# An antibody Fv against a helical face of a DUF1492 protein

An aspartate stands out from a helix of the target, a DUF1492 domain-containing protein from Lachnoanaerobaculum, with a glutamine one turn before it and a histidine and an arginine one turn after. Our binder, an antibody Fv, is modelled across this face.

Target: MNSAKAELMEVRRLCLKIYQLTREKEALLGITKKTSSNERVQTSAGNGGIEAVVVERERIQKNIDKTVSLYMNKRQQIIDRIHRTDKEAYIQVLYKRYIEGKKYEEMKREMHYEVSYLKKLHGKALNAYTNVMDKE

Starting Fv: VH: QVQLVQSGSELKKPGASVKVSCKASGYTSTDDYIHWVRQAPGQGLEWMGWIYTETDYPTYADDFKGRFVFSLDTSVSTAYLQISSLKAEDTAVYYCARGKNQPNLLAYWGQGTLVTVSS VL: DIVMTQSPLSLPVTPGEPASISCKSSQSLGQAYIGLQYLAWYLQKPGQSPQLLIYWASRRFSGVPDRFSGSGSGTDFTLKISRVEAEDVGVYYCKQFLYLPAFGQGTKLEIK

Predicted complex (target, then binder):
Amino acid sequence: MNSAKAELMEVRRLCLKIYQLTREKEALLGITKKTSSNERVQTSAGNGGIEAVVVERERIQKNIDKTVSLYMNKRQQIIDRIHRTDKEAYIQVLYKRYIEGKKYEEMKREMHYEVSYLKKLHGKALNAYTNVMDKE
Amino acid sequence: QVQLVQSGSELKKPGASVKVSCKASGYTSTDDYIHWVRQAPGQGLEWMGWIYTETDYPTYADDFKGRFVFSLDTSVSTAYLQISSLKAEDTAVYYCARGKNQPNLLAYWGQGTLVTVSS
Amino acid sequence: DIVMTQSPLSLPVTPGEPASISCKSSQSLGQAYIGLQYLAWYLQKPGQSPQLLIYWASRRFSGVPDRFSGSGSGTDFTLKISRVEAEDVGVYYCKQFLYLPAFGQGTKLEIK
């Protein structure tokens, strides 16, 4: 994977990490709701009760916040470089692909290009992005 | 606390040039971008662009490509906005701004610099 | 370019009453996976520089009173002030930051 695509894909990896952490937190929210109901009717046992779940949700929330910060900083670098490709078609393709996270079929509908042309345009945009990185 | 201190007001004639400064002081946030924002008299805020402090590379909004130039002097922690071939419609307050912990969340603003262009 | 449209442009309010400002974007400001909305609100009080109030559509910036709240997603966003105080007078701007930044036209909040 060339360095341009690796950098652009890092934003997508950070998005997926935020998504996964959010799902883990929501799963614990379901456990918290269930345990709270049961604790009002039944006694909880040991250190694995509601307080442990609440602490783990807080830890996950802190990791989400840190990851969002990393994502926003990386995204800013990528946006800056995308705009330095200095051709509207390249900027649009890279934005839709990596910032908006859209698939080619969505891009066809929005940009009014065939998928085969979008793939070719994407390749040219990656080359332009690489040239921006090399000049740094 | 980060502070952004801008140069004083300017009175210019059409065709002249002006250079507005924006000096950063205090603890610097993690945001490496300095934004410029225009506000014409009685009008709203217009985002003009940003400059990336690590590369000195400016990005301009479409309406500000041409006569508007962003630059930096990192030795004195100062960003500059230069406007050439001034027109009456360039009369405005010009702000610099930057983020605190996240980019584009413009938490720190300069006090603004009034540039007046009149015959 | 993305267009940000605010309404109303002028909002006279009696102190103690609620206020509501709408902001609409020409494109969605949401990211599919992470639920973040790339919308911020700023207040410019008379004679002052703008100040950040709300980011991520609904998160209050440090020091902002809880009478200010933001909501919305996609293309439609709202800023609410539960009880307007005299110090809330000024012009309110929404700003998107999913793309290169763009401000709305502003909403001038005045005391009747």

All structures and binding effects here come from evaluating computer-built interfaces, and none is measured. Numbering is sequential along each chain, with no antibody scheme applied. Binder residues carry VH or VL, and the rest belong to the target.

At the outset, VH surrounds that aspartate, D80, and nearby Q76, while VL covers M72 and R75 and reaches C15 and I18. Each round is compared with the reference, the best design up to that point.

## Round 1

Carrying VL L98D, the Fv is predicted to bind better than the starting design. The leucine, in CDR-L3, hydrogen-bonds to R75 only through its backbone, whereas the aspartate forms a salt bridge with it. VH Y33 and VH Y52 also gain hydrogen bonds to D80 and Q77, so the charge pair may be only part of the benefit. This becomes the reference.

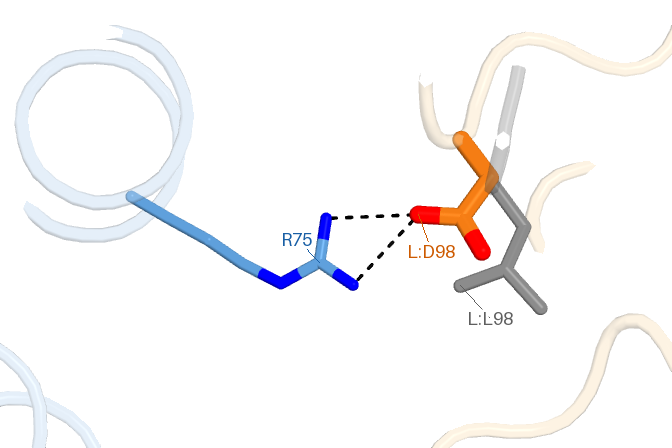
VL L98D beside R75, with the old binder laid onto the new pose, the old side chain gray, the new one orange and the target blue. Only one of the repeated predictions is pictured each time, with dashes for its possible hydrogen bonds; the text goes by what most predictions agree on, which may be fewer bonds.

## Round 2

VH N104G with VL Y33G is predicted to be unfavorable for binding. VH N104, in CDR-H3, gives up its hydrogen bond to Q76. In CDR-L1, the tyrosine resting on C15 becomes a glycine that only grazes Y19. Either loss could matter, as could the added loop flexibility, and the reference stands.

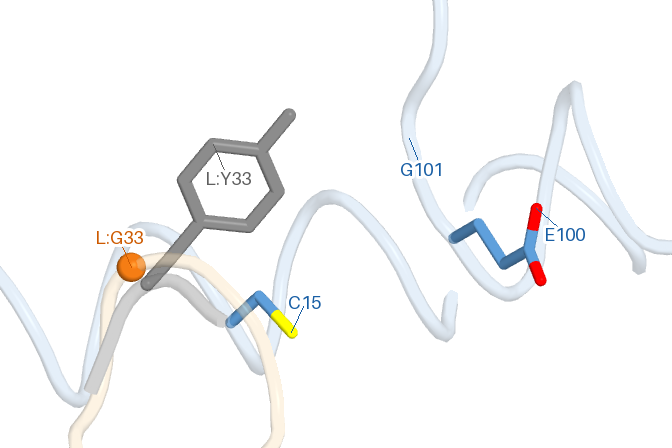
VL Y33G, shown with C15, E100 and G101.

## Round 3

It seems from the prediction that VH P103S, VL R59K and VL Y99H, placed together in the reference, are very unfavorable to binding. In the reference, VH P103 lies against M72, N73 and Q76, and VL R59 pairs with D65. VL Y99, in CDR-L3, covers Q76, I79, D80 and H83 and hydrogen-bonds to D80. The variant cannot be placed reliably, so we cannot apportion the damage. All three changes are dropped.

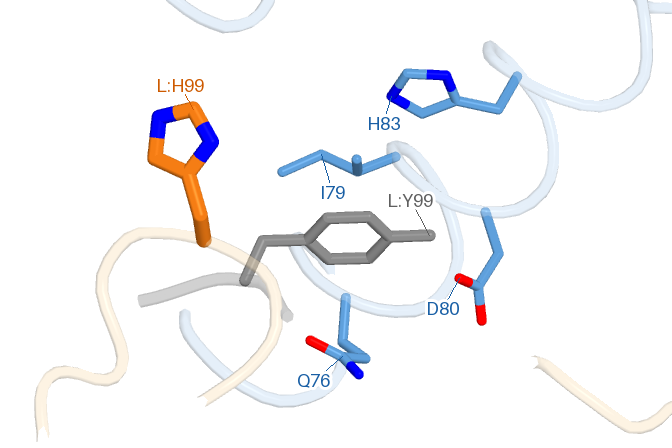
VL Y99H laid onto the earlier design's pose, with Q76, I79, D80 and H83.

## Round 4

The computed effect of VL R59S with VL D98N is strongly detrimental. The serine, in CDR-L2, no longer reaches D65, and the asparagine holds R75 by hydrogen bonds in place of a salt bridge. Two charge pairs go at once, but neither is tested separately, so we cannot call either essential. The reference is unchanged.

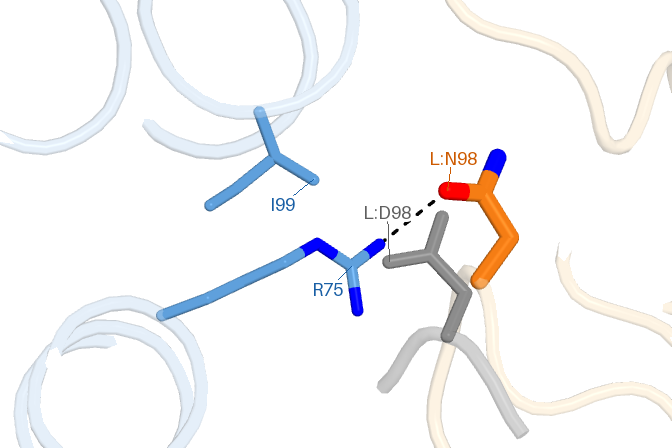
VL D98N with R75 and I99, the old binder laid onto the new pose.

## Round 5

With VL Y99S alone, the Fv is expected to bind far worse than the reference. No dependable pose emerges, and this time a single change is responsible. Serine keeps a hydroxyl but presumably cannot stand in for the ring spread over Q76, I79, D80 and H83. The tyrosine stays.

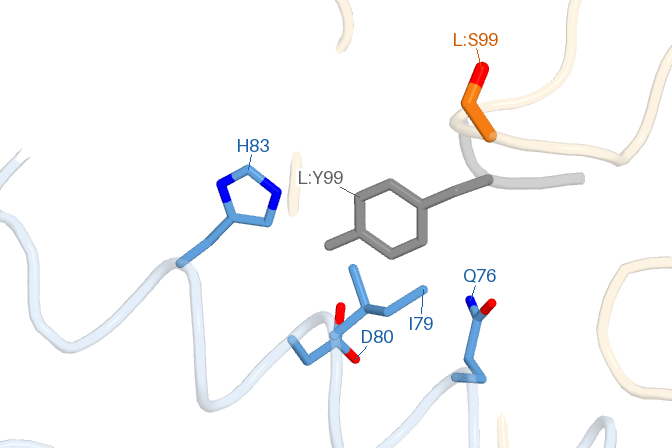
VL Y99S laid onto the earlier design's pose, with Q76, I79, D80 and H83.

## Round 6

VH Y57S with VL Y99R is predicted to be highly unfavorable. The first removes the CDR-H2 ring that leans on R84. The second puts a flexible cation where the tyrosine met D80. One might expect a salt bridge there, but the model settles on no trustworthy pose, and neither change is kept.

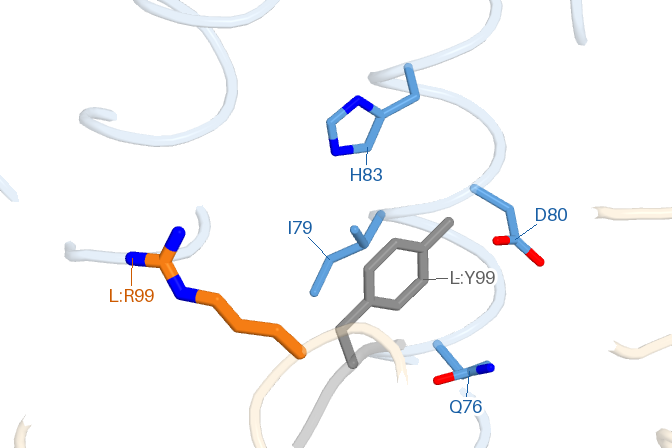
VL Y99R laid onto the earlier design's pose, with Q76, I79, D80 and H83.

## Round 7

VH Y52N and VL D98K together appear favorable to binding in the model. In CDR-H2, a tyrosine hydrogen bond to Q77 gives way to an asparagine bond to D80. The lysine loses the salt bridge with R75 and bonds through its backbone, as the original leucine did. The bridge from VL R59 to D65 disappears too, so this design manages without either pair.

The new bond to D80 is a plausible source of the gain, though it is not isolated. VL Y99 now lies against Y95 and E100, as it did at the start. This is the new reference.

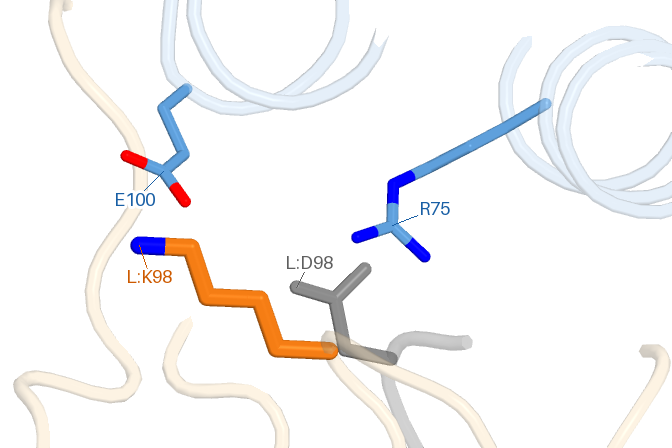
VL D98K with R75 and E100, the old binder laid onto the new pose.

## Round 8

The predicted effect of VL Y99P is detrimental. Proline still touches Y95 but gives up the tyrosine's packing and hydrogen bond with E100. That lost contact, or the constraint on the loop backbone, could explain the cost. We keep the reference.

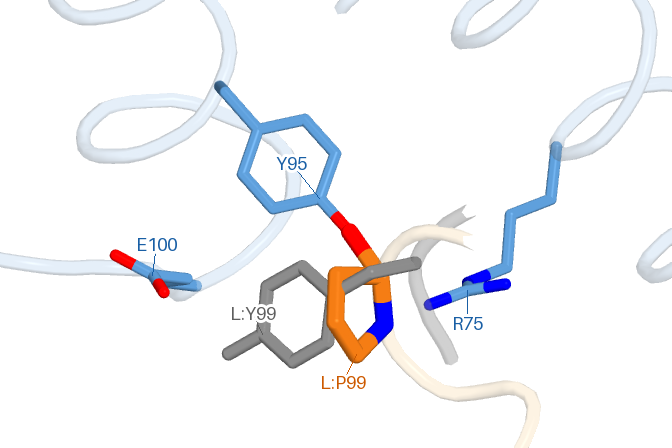
VL Y99P, shown with R75, Y95 and E100.

## Round 9

Carrying VL Y99F and VL L100Y, the Fv is modelled as binding much worse than the reference. The phenylalanine sits against I79 and Y95, with no hydroxyl to offer E100. The new tyrosine keeps the leucine's contact with H83 and adds a hydrogen bond to it. These modest differences do not explain so large a drop. The pair is discarded.

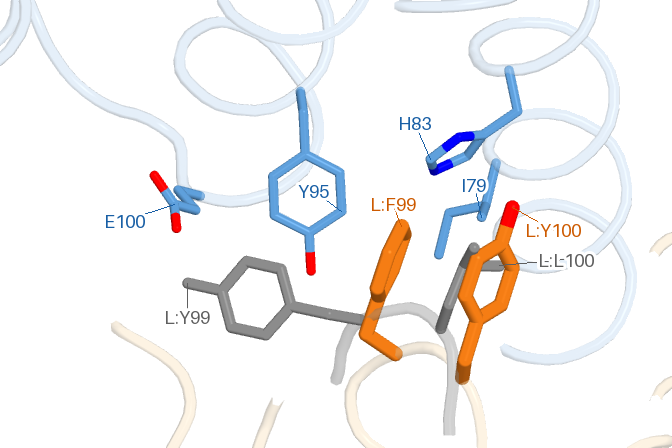
VL Y99F and VL L100Y, shown with I79, H83, Y95 and E100.

## Round 10

VH T59A with VH N104M is computed to be very unfavorable. The alanine loses the threonine's contact with H83, and the methionine lies against Q76 without the asparagine's hydrogen bond. The Fv also shifts, breaking the bond from VH Y33 to D80. As in round 2, losing VH N104 accompanies a setback, which suggests that Q76 prefers a polar partner there. The reference holds.

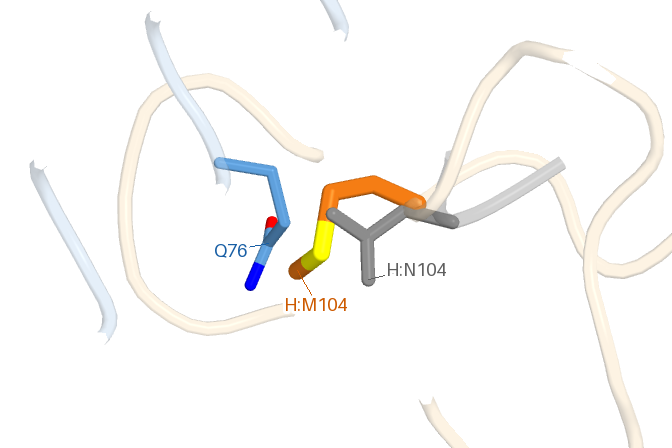
VH N104M, shown with Q76.

## Round 11

It seems that VH Y33L, VL Y38F and VL Y99T, taken together, are inconsequential for predicted binding. The leucine, in CDR-H1, keeps Q76 but lets go of D80. The phenylalanine, in CDR-L1, loses a hydrogen bond to Y71 yet packs against Y71, M72 and R75. The threonine touches both Y95 and E100, without hydrogen bonding.

So a ring at VL 99 is not obligatory in this setting, although gains and losses may be cancelling. None of the changes is carried forward.

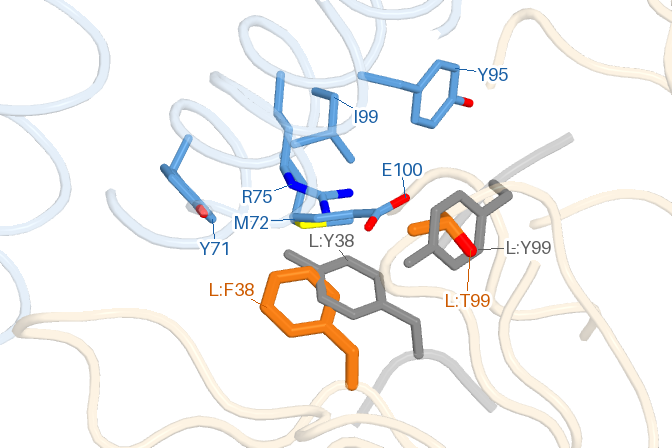
VL Y38F and VL Y99T, shown with Y71, M72, R75, Y95, I99 and E100.

## Round 12

The modelled effect of VH N52R with VH T55P is detrimental. The arginine makes a salt bridge with D80 but brings its charge close to R81 and R84, while the proline touches E136 as the threonine did. Repulsion may outweigh the bridge, though the proline could also strain CDR-H2. The reference remains.

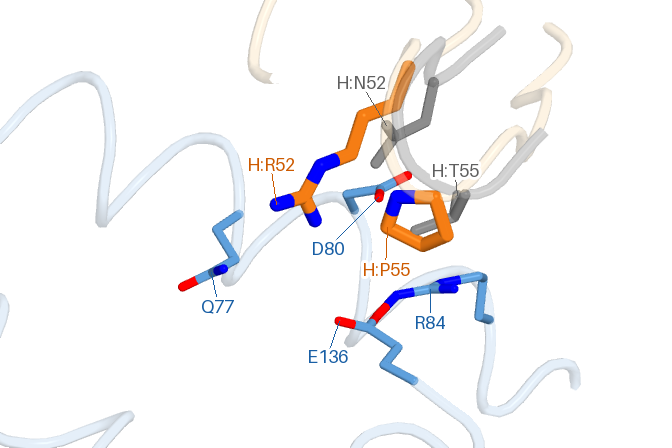
VH N52R and VH T55P, shown with Q77, D80, R84 and E136.

## Round 13

With VH Y33F, VH N52Y and VL Y33H, the Fv is predicted to bind far worse than the reference. The VH changes remove a hydroxyl and an amide that bond to D80, and the VL change replaces a ring lying on L16 and Y19. No credible pose results. Earlier designs tolerate tyrosine at VH 52, and round 11 tolerates losing the VH 33 hydroxyl, so the combination or the histidine may be at fault. Nothing is kept.

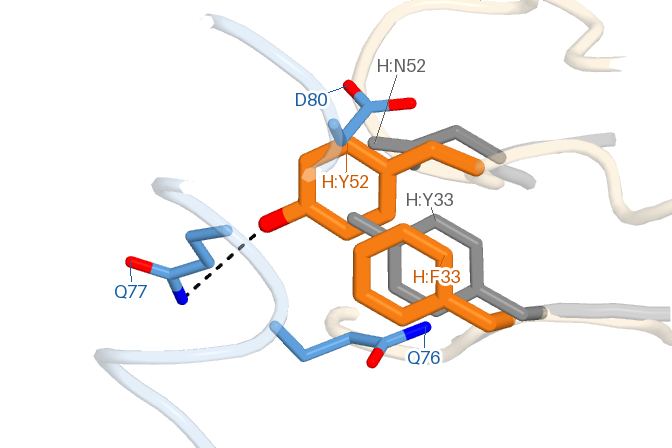
VH Y33F and VH N52Y, shown with Q76, Q77 and D80.

## Round 14

The combination of VH Y33R, VL W56Y and VL Y99N is expected to be unfavorable. The Fv docks differently, abandoning these positions' contacts with Q76 and D80, with M72, and with Y95 and E100, respectively. The arginine now meets M111, H112 and Y113, the tyrosine bonds to E88, and the asparagine bonds to H112. These contacts tell us little about the original site, and we stay with the reference.

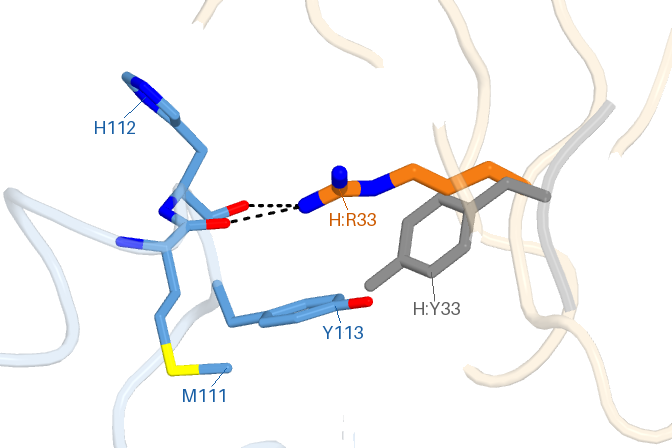
VH Y33R with M111, H112 and Y113, the old binder laid onto the new pose.

## Round 15

VH D31S, VL G35P and VL Y38F, placed in the reference, seem favorable to predicted binding. VH 31 makes no lasting contact before or after. The proline gives CDR-L1 a new contact with T22, and the phenylalanine stays on M72 and R75 while losing the hydrogen bond to Y71.

VL Y33 also settles on C15, VL L36 meets V68, and VL R59 regains D65. A stiffer, better-seated CDR-L1 is a reasonable reading, but no single change can take the credit. All three are kept.

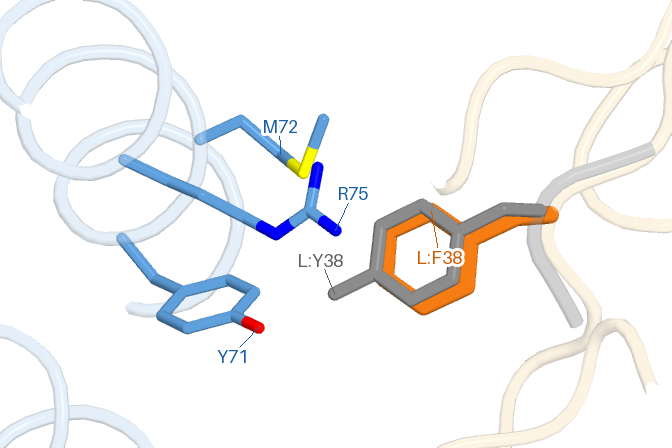
VL Y38F, shown with Y71, M72 and R75.

## What the target asks of a binder

The round 15 design is the best overall, with a confidently modelled interface and far better predicted binding than the start. It carries VH D31S and Y52N, and VL G35P, Y38F and L98K.

Final Fv: VH: QVQLVQSGSELKKPGASVKVSCKASGYTSTSDYIHWVRQAPGQGLEWMGWINTETDYPTYADDFKGRFVFSLDTSVSTAYLQISSLKAEDTAVYYCARGKNQPNLLAYWGQGTLVTVSS VL: DIVMTQSPLSLPVTPGEPASISCKSSQSLGQAYIPLQFLAWYLQKPGQSPQLLIYWASRRFSGVPDRFSGSGSGTDFTLKISRVEAEDVGVYYCKQFKYLPAFGQGTKLEIK

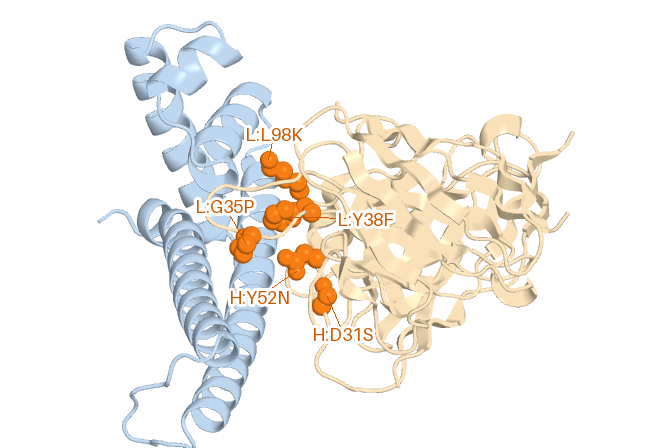
The final complex, with the target pale blue, the binder pale orange and the side chains that differ from the start as orange spheres.

The predictions favor neutral hydrogen-bonding partners around D80 and Q76, supplied by VH Y33, W50, N52 and N104, with VH Y57 against R84. Designs that put arginine near D80 fare worse, perhaps because of its basic neighbors.

Around M72 they favor nonpolar surface, from VH P103 and VL F38, W56 and F97, the hydroxyl at VL 38 being dispensable. VL Y33, I34, P35 and L36 extend that packing over C15, I18, Y19, T22, V68 and Y71. Charge pairing looks optional: R75 accepts a backbone bond from VL 98, and the bridge from VL R59 to D65 comes and goes.

At VL 99, facing Y95, tyrosine is the safest choice, with VL L100 beside it on H83. Serine and proline each reduce predicted binding on their own, and only threonine, alongside other changes, breaks even. The predictions also argue against combinations that remove VH N104 or dislodge the Fv from this helical face.